# Fitting a minibinder to a DUF4188 protein

Target, a DUF4188 domain-containing protein from Actinomycetes: MNDVVWLHHSLPRTSWYDLPPGRRARHERDFQEQRTASERHGGSMNGRFHVRGQSDYSHVEIWSFPSAEHAFDHWSRLVAAGYTACFEFSNQVGLADPATPPA

Starting binder, 88 residues: PTLAEKIFARMRAVAAETDDPNKPAVQALADELVELAARQLDSGGPVDIDQVRRIHERLIAVTEDRAAKPQFKFFWAFLEIVFEEHNS

Computed backbone of the complex, before any changes:
């Protein structure tokens, strides 16, 4: 399998804002642990941005992973940590377009 | 487990956990998709991606749960990768 790009859009749900501050901080640590684990296993976060324009989401993260399975495992760990109860999301996985010259 | 097996397990789990008003149809279509895809992957021949895609489109069409639908859409991207590698 070839390297993949993971495009992850997110928007906090009302339930995220309603969490007690200690509970929210714990979730933030749990989610960060999953990101750190992915970085140890070859994942790379290339950026996190506030998005503007015609978007249903407030943020985008752009990741590179060494394979589709690494991207799938990353998402699966976030879900297991309770991510989807806290955030609305949209995910895309991208592969290199054969018609596009290498950088 | 293989990536395909992981995807299938997650699809069944999402379908089982959904609060969708159409849950019986959601579960039936997720099961139909997994059974067809797994059978074709195991057959040694190519996967008929369009046949599986049509089931996936029906799954998306009946799913109203705002948490489940985006997950089913994302699982399809990984299934396409698996099927294209298998058929290559």
């Amino acid at each position: 399998m070839n390297d993949v790009v993971w495009l992850h859009h997110s928007l906090p749900r009302t339930s995220w804002y309603d969490l007690p501050p200690g509970r929210r901080a714990r979730h933030e640590r749990d989610f960060q642990e999953q990101r750190t684990a992915s970085e140890r296993h070859g994942g790379s976060m290339n950026g996190r941005f506030h998005v503007r324009g015609q978007s249903d989401y407030s943020h985008v993260e752009i990741w590179s992973f060494p394979s589709a399975e690494h991207a799938f495992d990353h998402w699966s760990r976030l879900v297991a940590a309770g991510y989807t109860a806290c955030f609305e999301f949209s995910n895309q996985v991208g592969l290199a377009d054969p018609a596009t010259p290498p950088a | 487990p293989t990536l395909a097996e992981k995807i299938f397990a997650r699809m069944r789990a999402v379908a089982a956990e959904t609060d969708d008003p159409n849950k019986p149809a959601v579960q039936a279509l997720a099961d139909e998709l997994v059974e067809l895809a797994a059978r074709q992957l195991d057959s040694g021949g190519p996967v008929d991606i369009d046949q599986v895609r049509r089931i996936h489109e029906r799954l998306i069409a009946v799913t109203e749960d705002r948490a489940a639908k985006p997950q089913f859409k994302f699982f399809w991207a990984f299934l396409e990768i698996v099927f294209e590698e298998h058929n290559s």

The site spans a target helix carrying A68, E69, F72 and W75, and strands carrying W6, F89 and V93. The binder meets it with helices 1 and 4. All structures and binding effects here are computed predictions rather than laboratory measurements.

Each round makes replacements in the parent, the best binder so far.

## The helical face and neighboring strands

Problem: Binder L3, in helix 1, touches target A68, E69 and F72; binder F75, in helix 4, also touches F72. Is L3V+F75E expected to enhance or reduce affinity?

Solution: It is expected to reduce it sharply, and no reliable complex emerges. Shortening leucine while placing a charge beside an aromatic ring probably spoils hydrophobic packing.

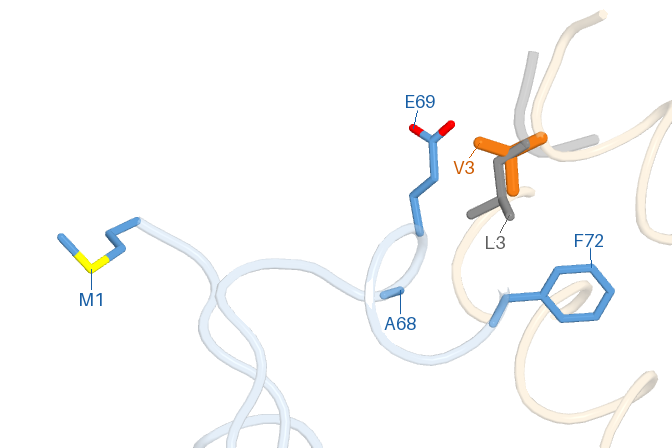
L3V beside target A68, E69 and F72, with the old side chain gray, the new one orange and target residues blue. Each close-up shows one of several predicted models, with close polar atoms joined by dashes; the description keeps to bonds found in a majority of the models.

Problem: Binder I7 rests against target F72, and binder P70 against target F89. Is I7L+P70V a predicted gain in affinity?

Solution: No, predicted affinity falls. Both contacts survive and V70 adds target S90, so the contacts do not explain the loss.

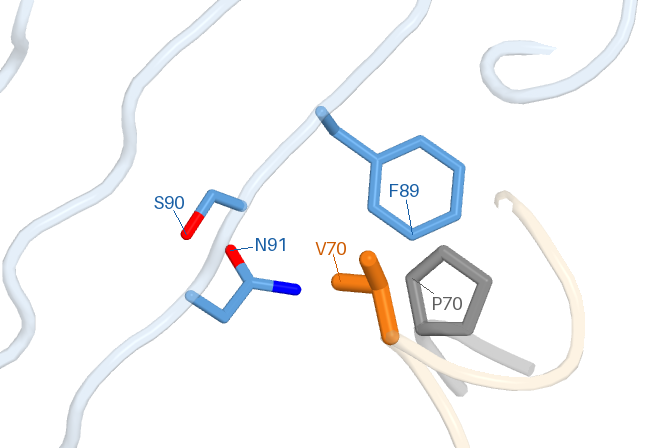
P70V beside target F89, S90 and N91.

Problem: Binder F78 touches target A68, A71, F72 and V93; binder I81 touches target A68, V93 and L95. Is F78Y+I81K predicted to improve on the parent?

Solution: No, it is a large step backward, with no dependable placement. This nonpolar patch likely offers little compensation for burying a hydroxyl and a charge.

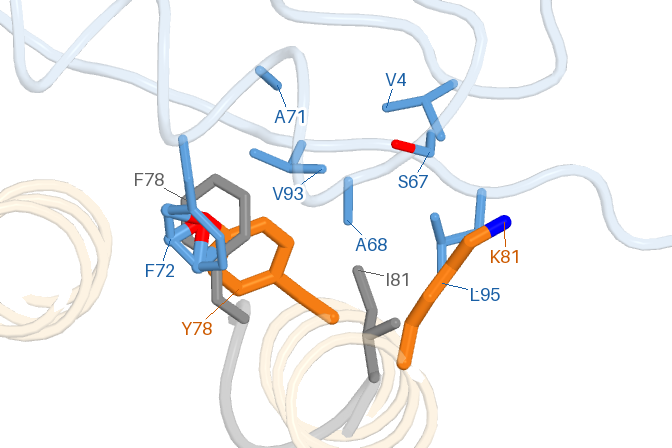
F78Y+I81K beside target A68, F72, V93 and L95.

Problem: Binder P1 grazes target E69, and binder F75 touches target F72. How does P1K+F75Y compare with the parent in predicted affinity?

Solution: It far outperforms the parent and replaces it. Y75 reaches both target F72 and W75, while K1 makes no lasting contact and binder L3 loses target A68. Broader aromatic packing plausibly helps, though neither replacement is tested alone.

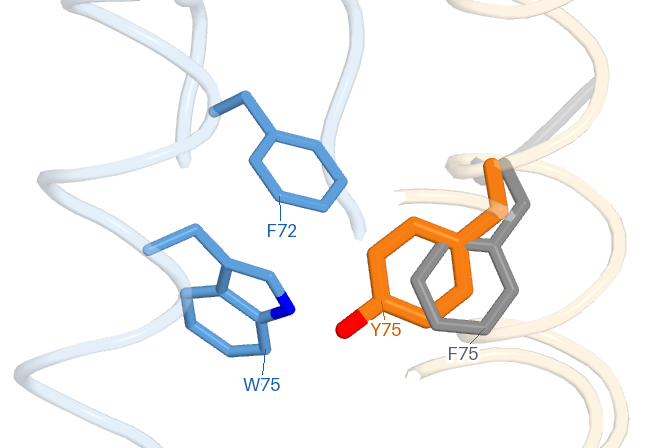
F75Y beside target F72 and W75.

## The patch around target A68 and V93

Problem: Binder Q71 hydrogen-bonds to target W75 and touches F89; binder F78 lies against target A68, A71, F72 and V93. Is binding predicted to be better with Q71I+F78K?

Solution: No, far worse, and the binding arrangement becomes uncertain. Isoleucine's side chain cannot hydrogen-bond, and lysine probably pays heavily for leaving water.

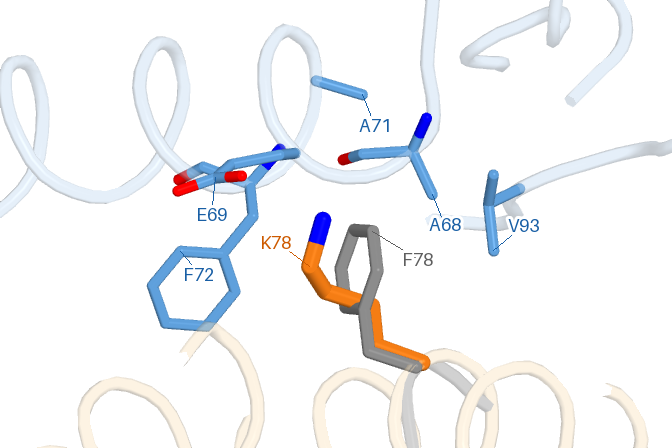
F78K, laid onto the parent's pose, beside target A68, F72 and V93.

Problem: Binder D50, in helix 3, has no lasting target contact, while binder F78 occupies that same nonpolar patch. Does D50P+F78L raise predicted binding?

Solution: It does, giving the new parent. L78 keeps target A68, F72 and V93, and P50 stays off the interface. Binder L3 regains target A68, binder A77 gains target V93, and binder F74 loses target Q92. Leucine may let the helices settle better, but proline could contribute through the fold.

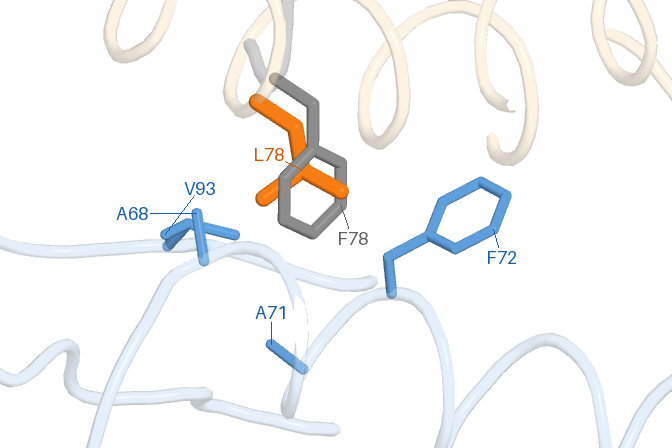
F78L beside target A68, A71, F72 and V93.

Problem: Binder L3 touches target A68, E69 and F72, and binder A77 touches target V93. Is L3M+A77L expected to enhance or reduce affinity?

Solution: It is expected to reduce it. M3 loses target F72, L77 meets target Q92 instead of V93, and binder L78 loses target A68 and V93. Bulk at position 77 may lift helix 4 away.

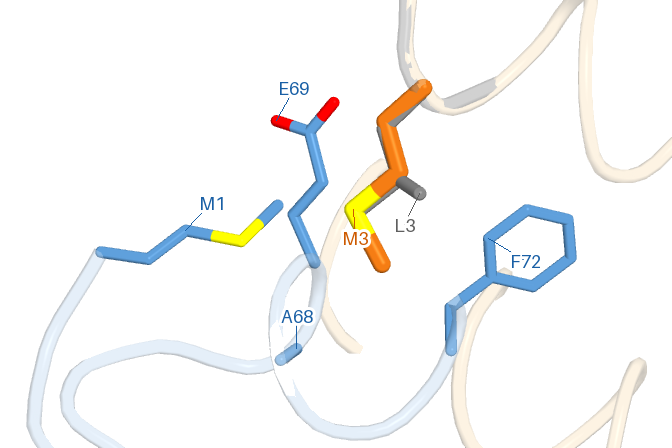
L3M beside target A68, E69 and F72.

Problem: Binder L3 lies against target A68, E69 and F72, while binder E85 brushes target M1 and N2. Is L3R+E85P a predicted gain in affinity?

Solution: No, predicted affinity drops steeply, with no trustworthy complex. Arginine may suit the nonpolar contacts poorly, and proline may break the end of helix 4.

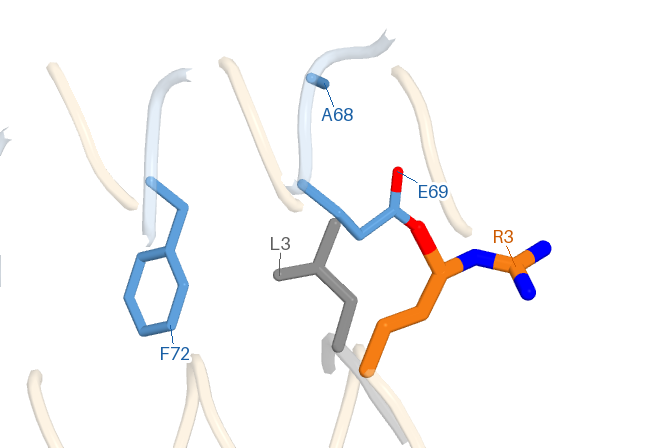
L3R beside target A68, E69 and F72.

Problem: Binder I81 touches target A68 and L95, and binder E85 skims target M1 and N2. Is I81L+E85Q predicted to improve on the parent?

Solution: No, they are roughly equal, and the parent stays. L81 keeps only target L95, and Q85 has no lasting partner. This edge seems to tolerate conservative replacements.

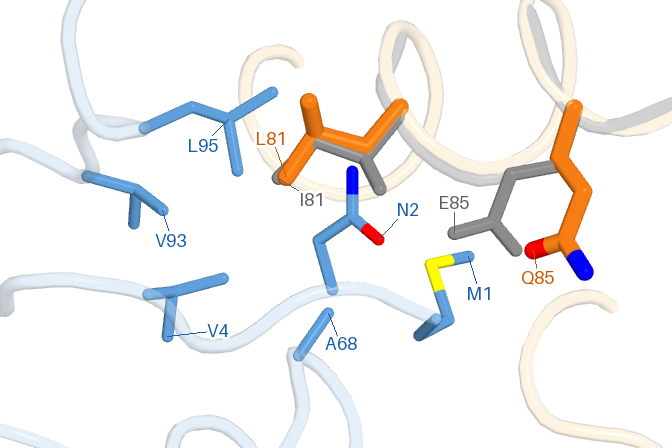
I81L+E85Q beside target M1, N2, A68 and L95.

## Around target F72 and W75

Problem: Binder I7 touches target F72, and binder Y75 touches target F72 and W75. How does I7A+Y75I compare with the parent in predicted affinity?

Solution: It falls far short. A7 only grazes target F72, I75 has no lasting contact, and binder Q71 loses its hydrogen bond to target W75. The smaller side chains probably leave the target's rings poorly covered.

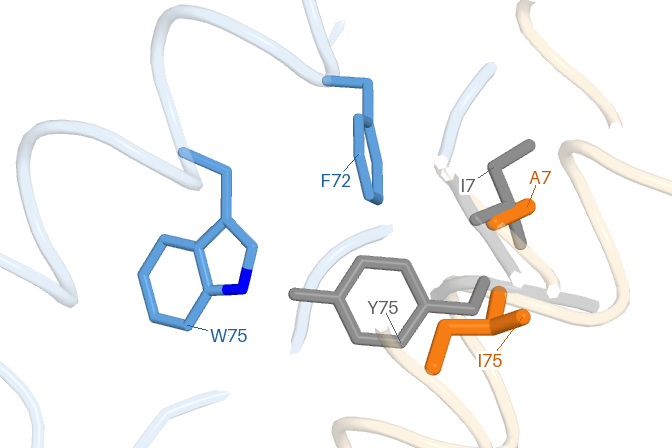
I7A+Y75I beside target F72 and W75.

Problem: Binder K6 forms a salt bridge with target E69 and touches F72; binder R66 pairs with target E88. Is binding predicted to be better with K6R+R66H?

Solution: No, about the same, so the parent stays. R6 adds a salt bridge to target D73, while H66 loses the one to target E88. The effects may cancel, or both may be small.

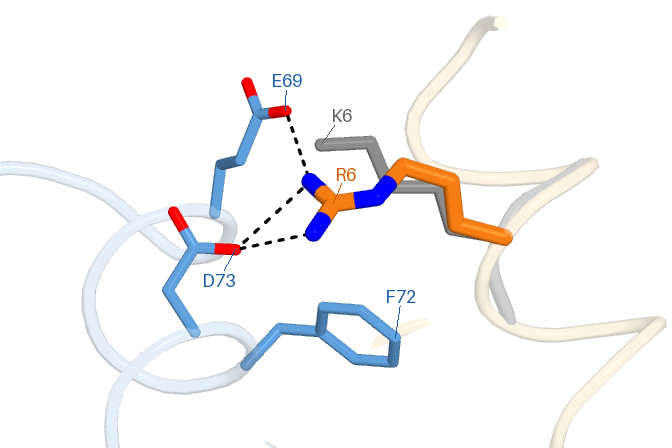
K6R beside target E69, F72 and D73.

Problem: Binder F74 nestles among target W6, F72, W75, N91 and V93; binder L78 touches target A68, F72 and V93. Does F74W+L78K raise predicted binding?

Solution: It doesn't; it lowers it greatly, leaving no reliable placement. Both variants with lysine at 78 fare badly, suggesting a cost for buried charge, though tryptophan may also crowd its pocket.

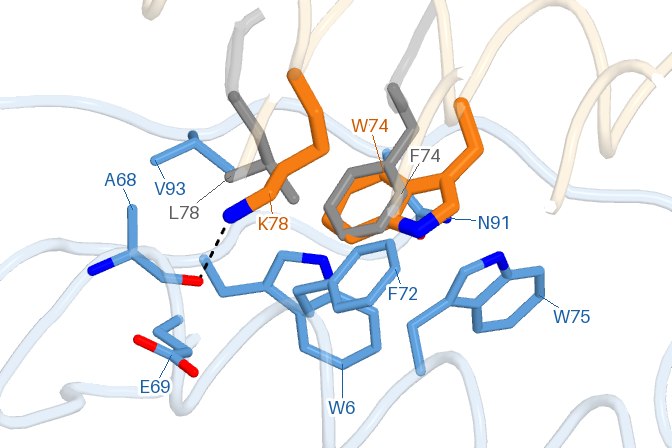
F74W+L78K beside target W6, A68, F72, W75 and V93.

Problem: Binder L3 meets target A68, E69 and F72, and binder Y75 meets target F72 and W75. Is L3K+Y75W expected to enhance or reduce affinity?

Solution: It is expected to reduce it severely, and the complex is poorly defined. Tryptophan may be too bulky here, and lysine may disrupt the packing leucine provides.

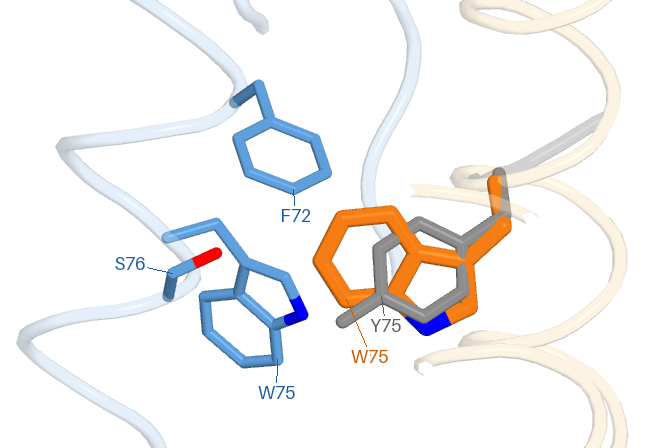
Y75W beside target F72, W75 and S76.

Problem: Binder V34, in helix 2, has no lasting target contact; binder Q71 touches target W75 and F89, hydrogen-bonding to the former. Is V34I+Q71N a predicted gain in affinity?

Solution: No, predicted affinity declines. N71 keeps the hydrogen bond and target F89 but loses packing against target W75, so glutamine's length may matter. I34 stays off the interface but could affect the fold.

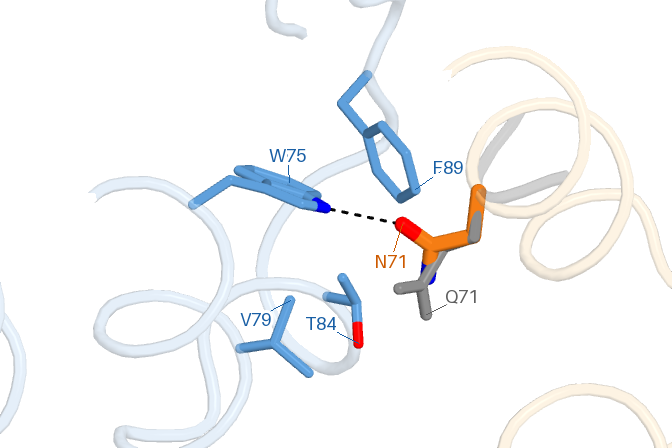
Q71N beside target W75 and F89.

## From target F89 back to the helix

Problem: Binder R66 forms a salt bridge with target E88, and binder Y75 spans target F72 and W75. Is R66K+Y75V predicted to improve on the parent?

Solution: No, it is a step backward. K66 loses the bridge, V75 reaches only target F72, and binder Q71 releases target W75. These losses apparently outweigh a new hydrogen bond from binder R10 to target S76.

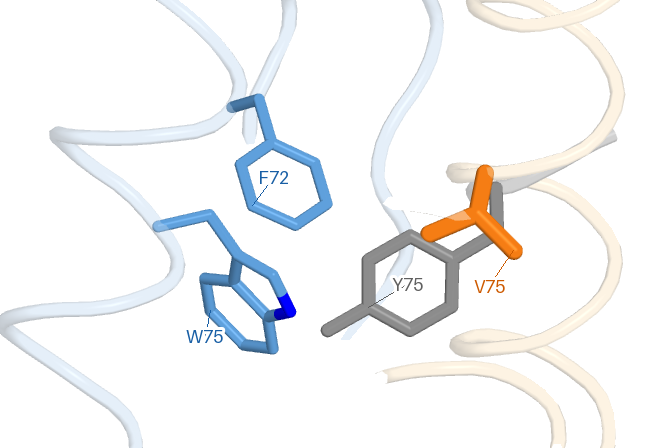
Y75V beside target F72 and W75.

Problem: Binder A67 brushes target R13 and F89, and binder P70 rests on target F89. How does A67S+P70N compare with the parent in predicted affinity?

Solution: It outperforms the parent and is carried forward. Both new residues touch target F89, and N70 hydrogen-bonds to target Y57 and the F89 backbone. Those bonds plausibly help, although the two contributions cannot be separated.

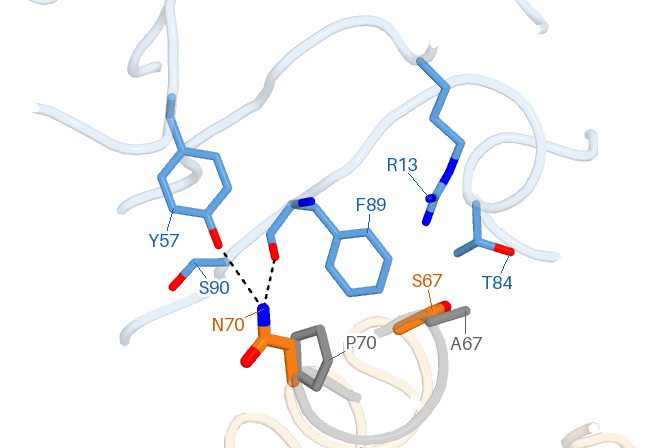
A67S+P70N beside target R13, Y57 and F89.

Problem: Binder R10 leans on target F72, and binder L78 on target A68, F72 and V93. Is binding predicted to be better with R10K+L78G?

Solution: No, far worse. K10 merely grazes target S76 and G78 target F72, while binder K6 and I7 also lose F72. Glycine likely leaves a cavity and loosens the helix.

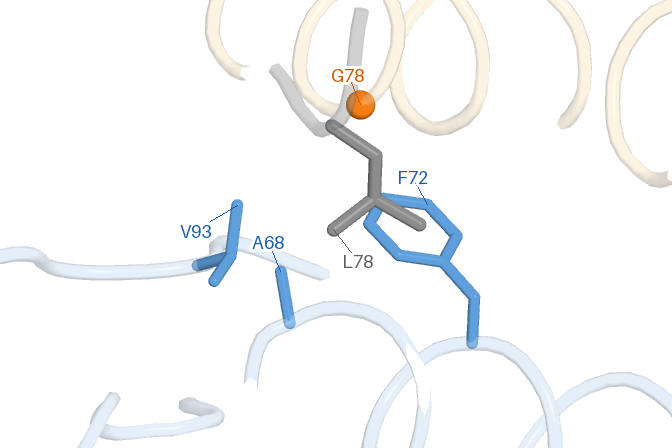
L78G beside target A68, F72 and V93.

Problem: Binder L3 contacts target A68, E69 and F72, and binder Y75 contacts target F72 and W75. Does L3P+Y75E raise predicted binding?

Solution: It doesn't; it lowers it. P3 keeps only target E69, and E75 has no lasting partner. Binder Q71 loses its hydrogen bond, and binder F74 loses target F72 and V93. Thinner hydrophobic packing is the likely cause.

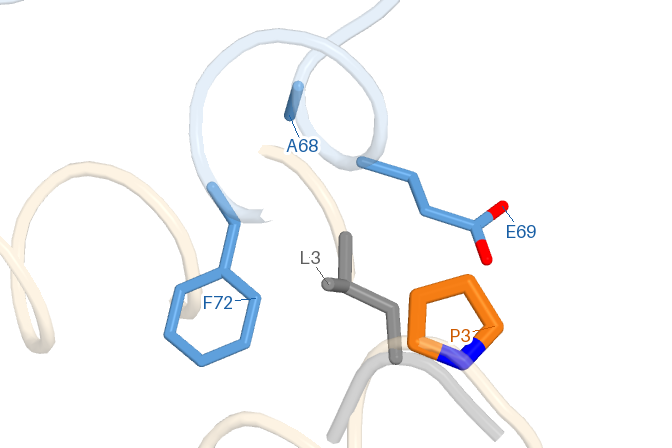
L3P beside target A68, E69 and F72.

## The whole interface

The best design carries P1K+D50P+A67S+P70N+F75Y+F78L. It is predicted to bind far better than the start, through a confidently modelled interface.

Its sequence: KTLAEKIFARMRAVAAETDDPNKPAVQALADELVELAARQLDSGGPVDIPQVRRIHERLIAVTEDRSAKNQFKFYWALLEIVFEEHNS

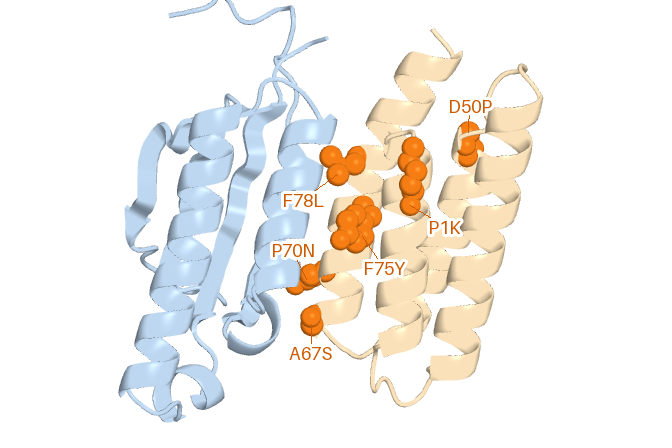
The final complex, with the target pale blue, the binder pale orange and side chains that differ from the start as orange spheres.

The predictions favor a close-fitting cover over target F72, W75 and V93. Binder helix 4 supplies phenylalanine at 74, tyrosine at 75, a small residue at 77, leucine at 78 and an aliphatic side chain at 81. Helix 1 surrounds target F72 with binder L3, K6, I7 and R10, with the positive charge at 6 facing target E69 and D73.

Toward target F89, they favor polar binder residues: S67, hydrogen-bonding N70 and Q71, and R66 opposite target E88, though that salt bridge appears tradeable.

They disfavor variants with charge at binder positions 3, 75, 78 or 81, tryptophan at 74 or 75, or side chains too short to keep their contacts at 7, 71, 75 or 78. Because the replacements come in pairs, each single-position preference remains an inference.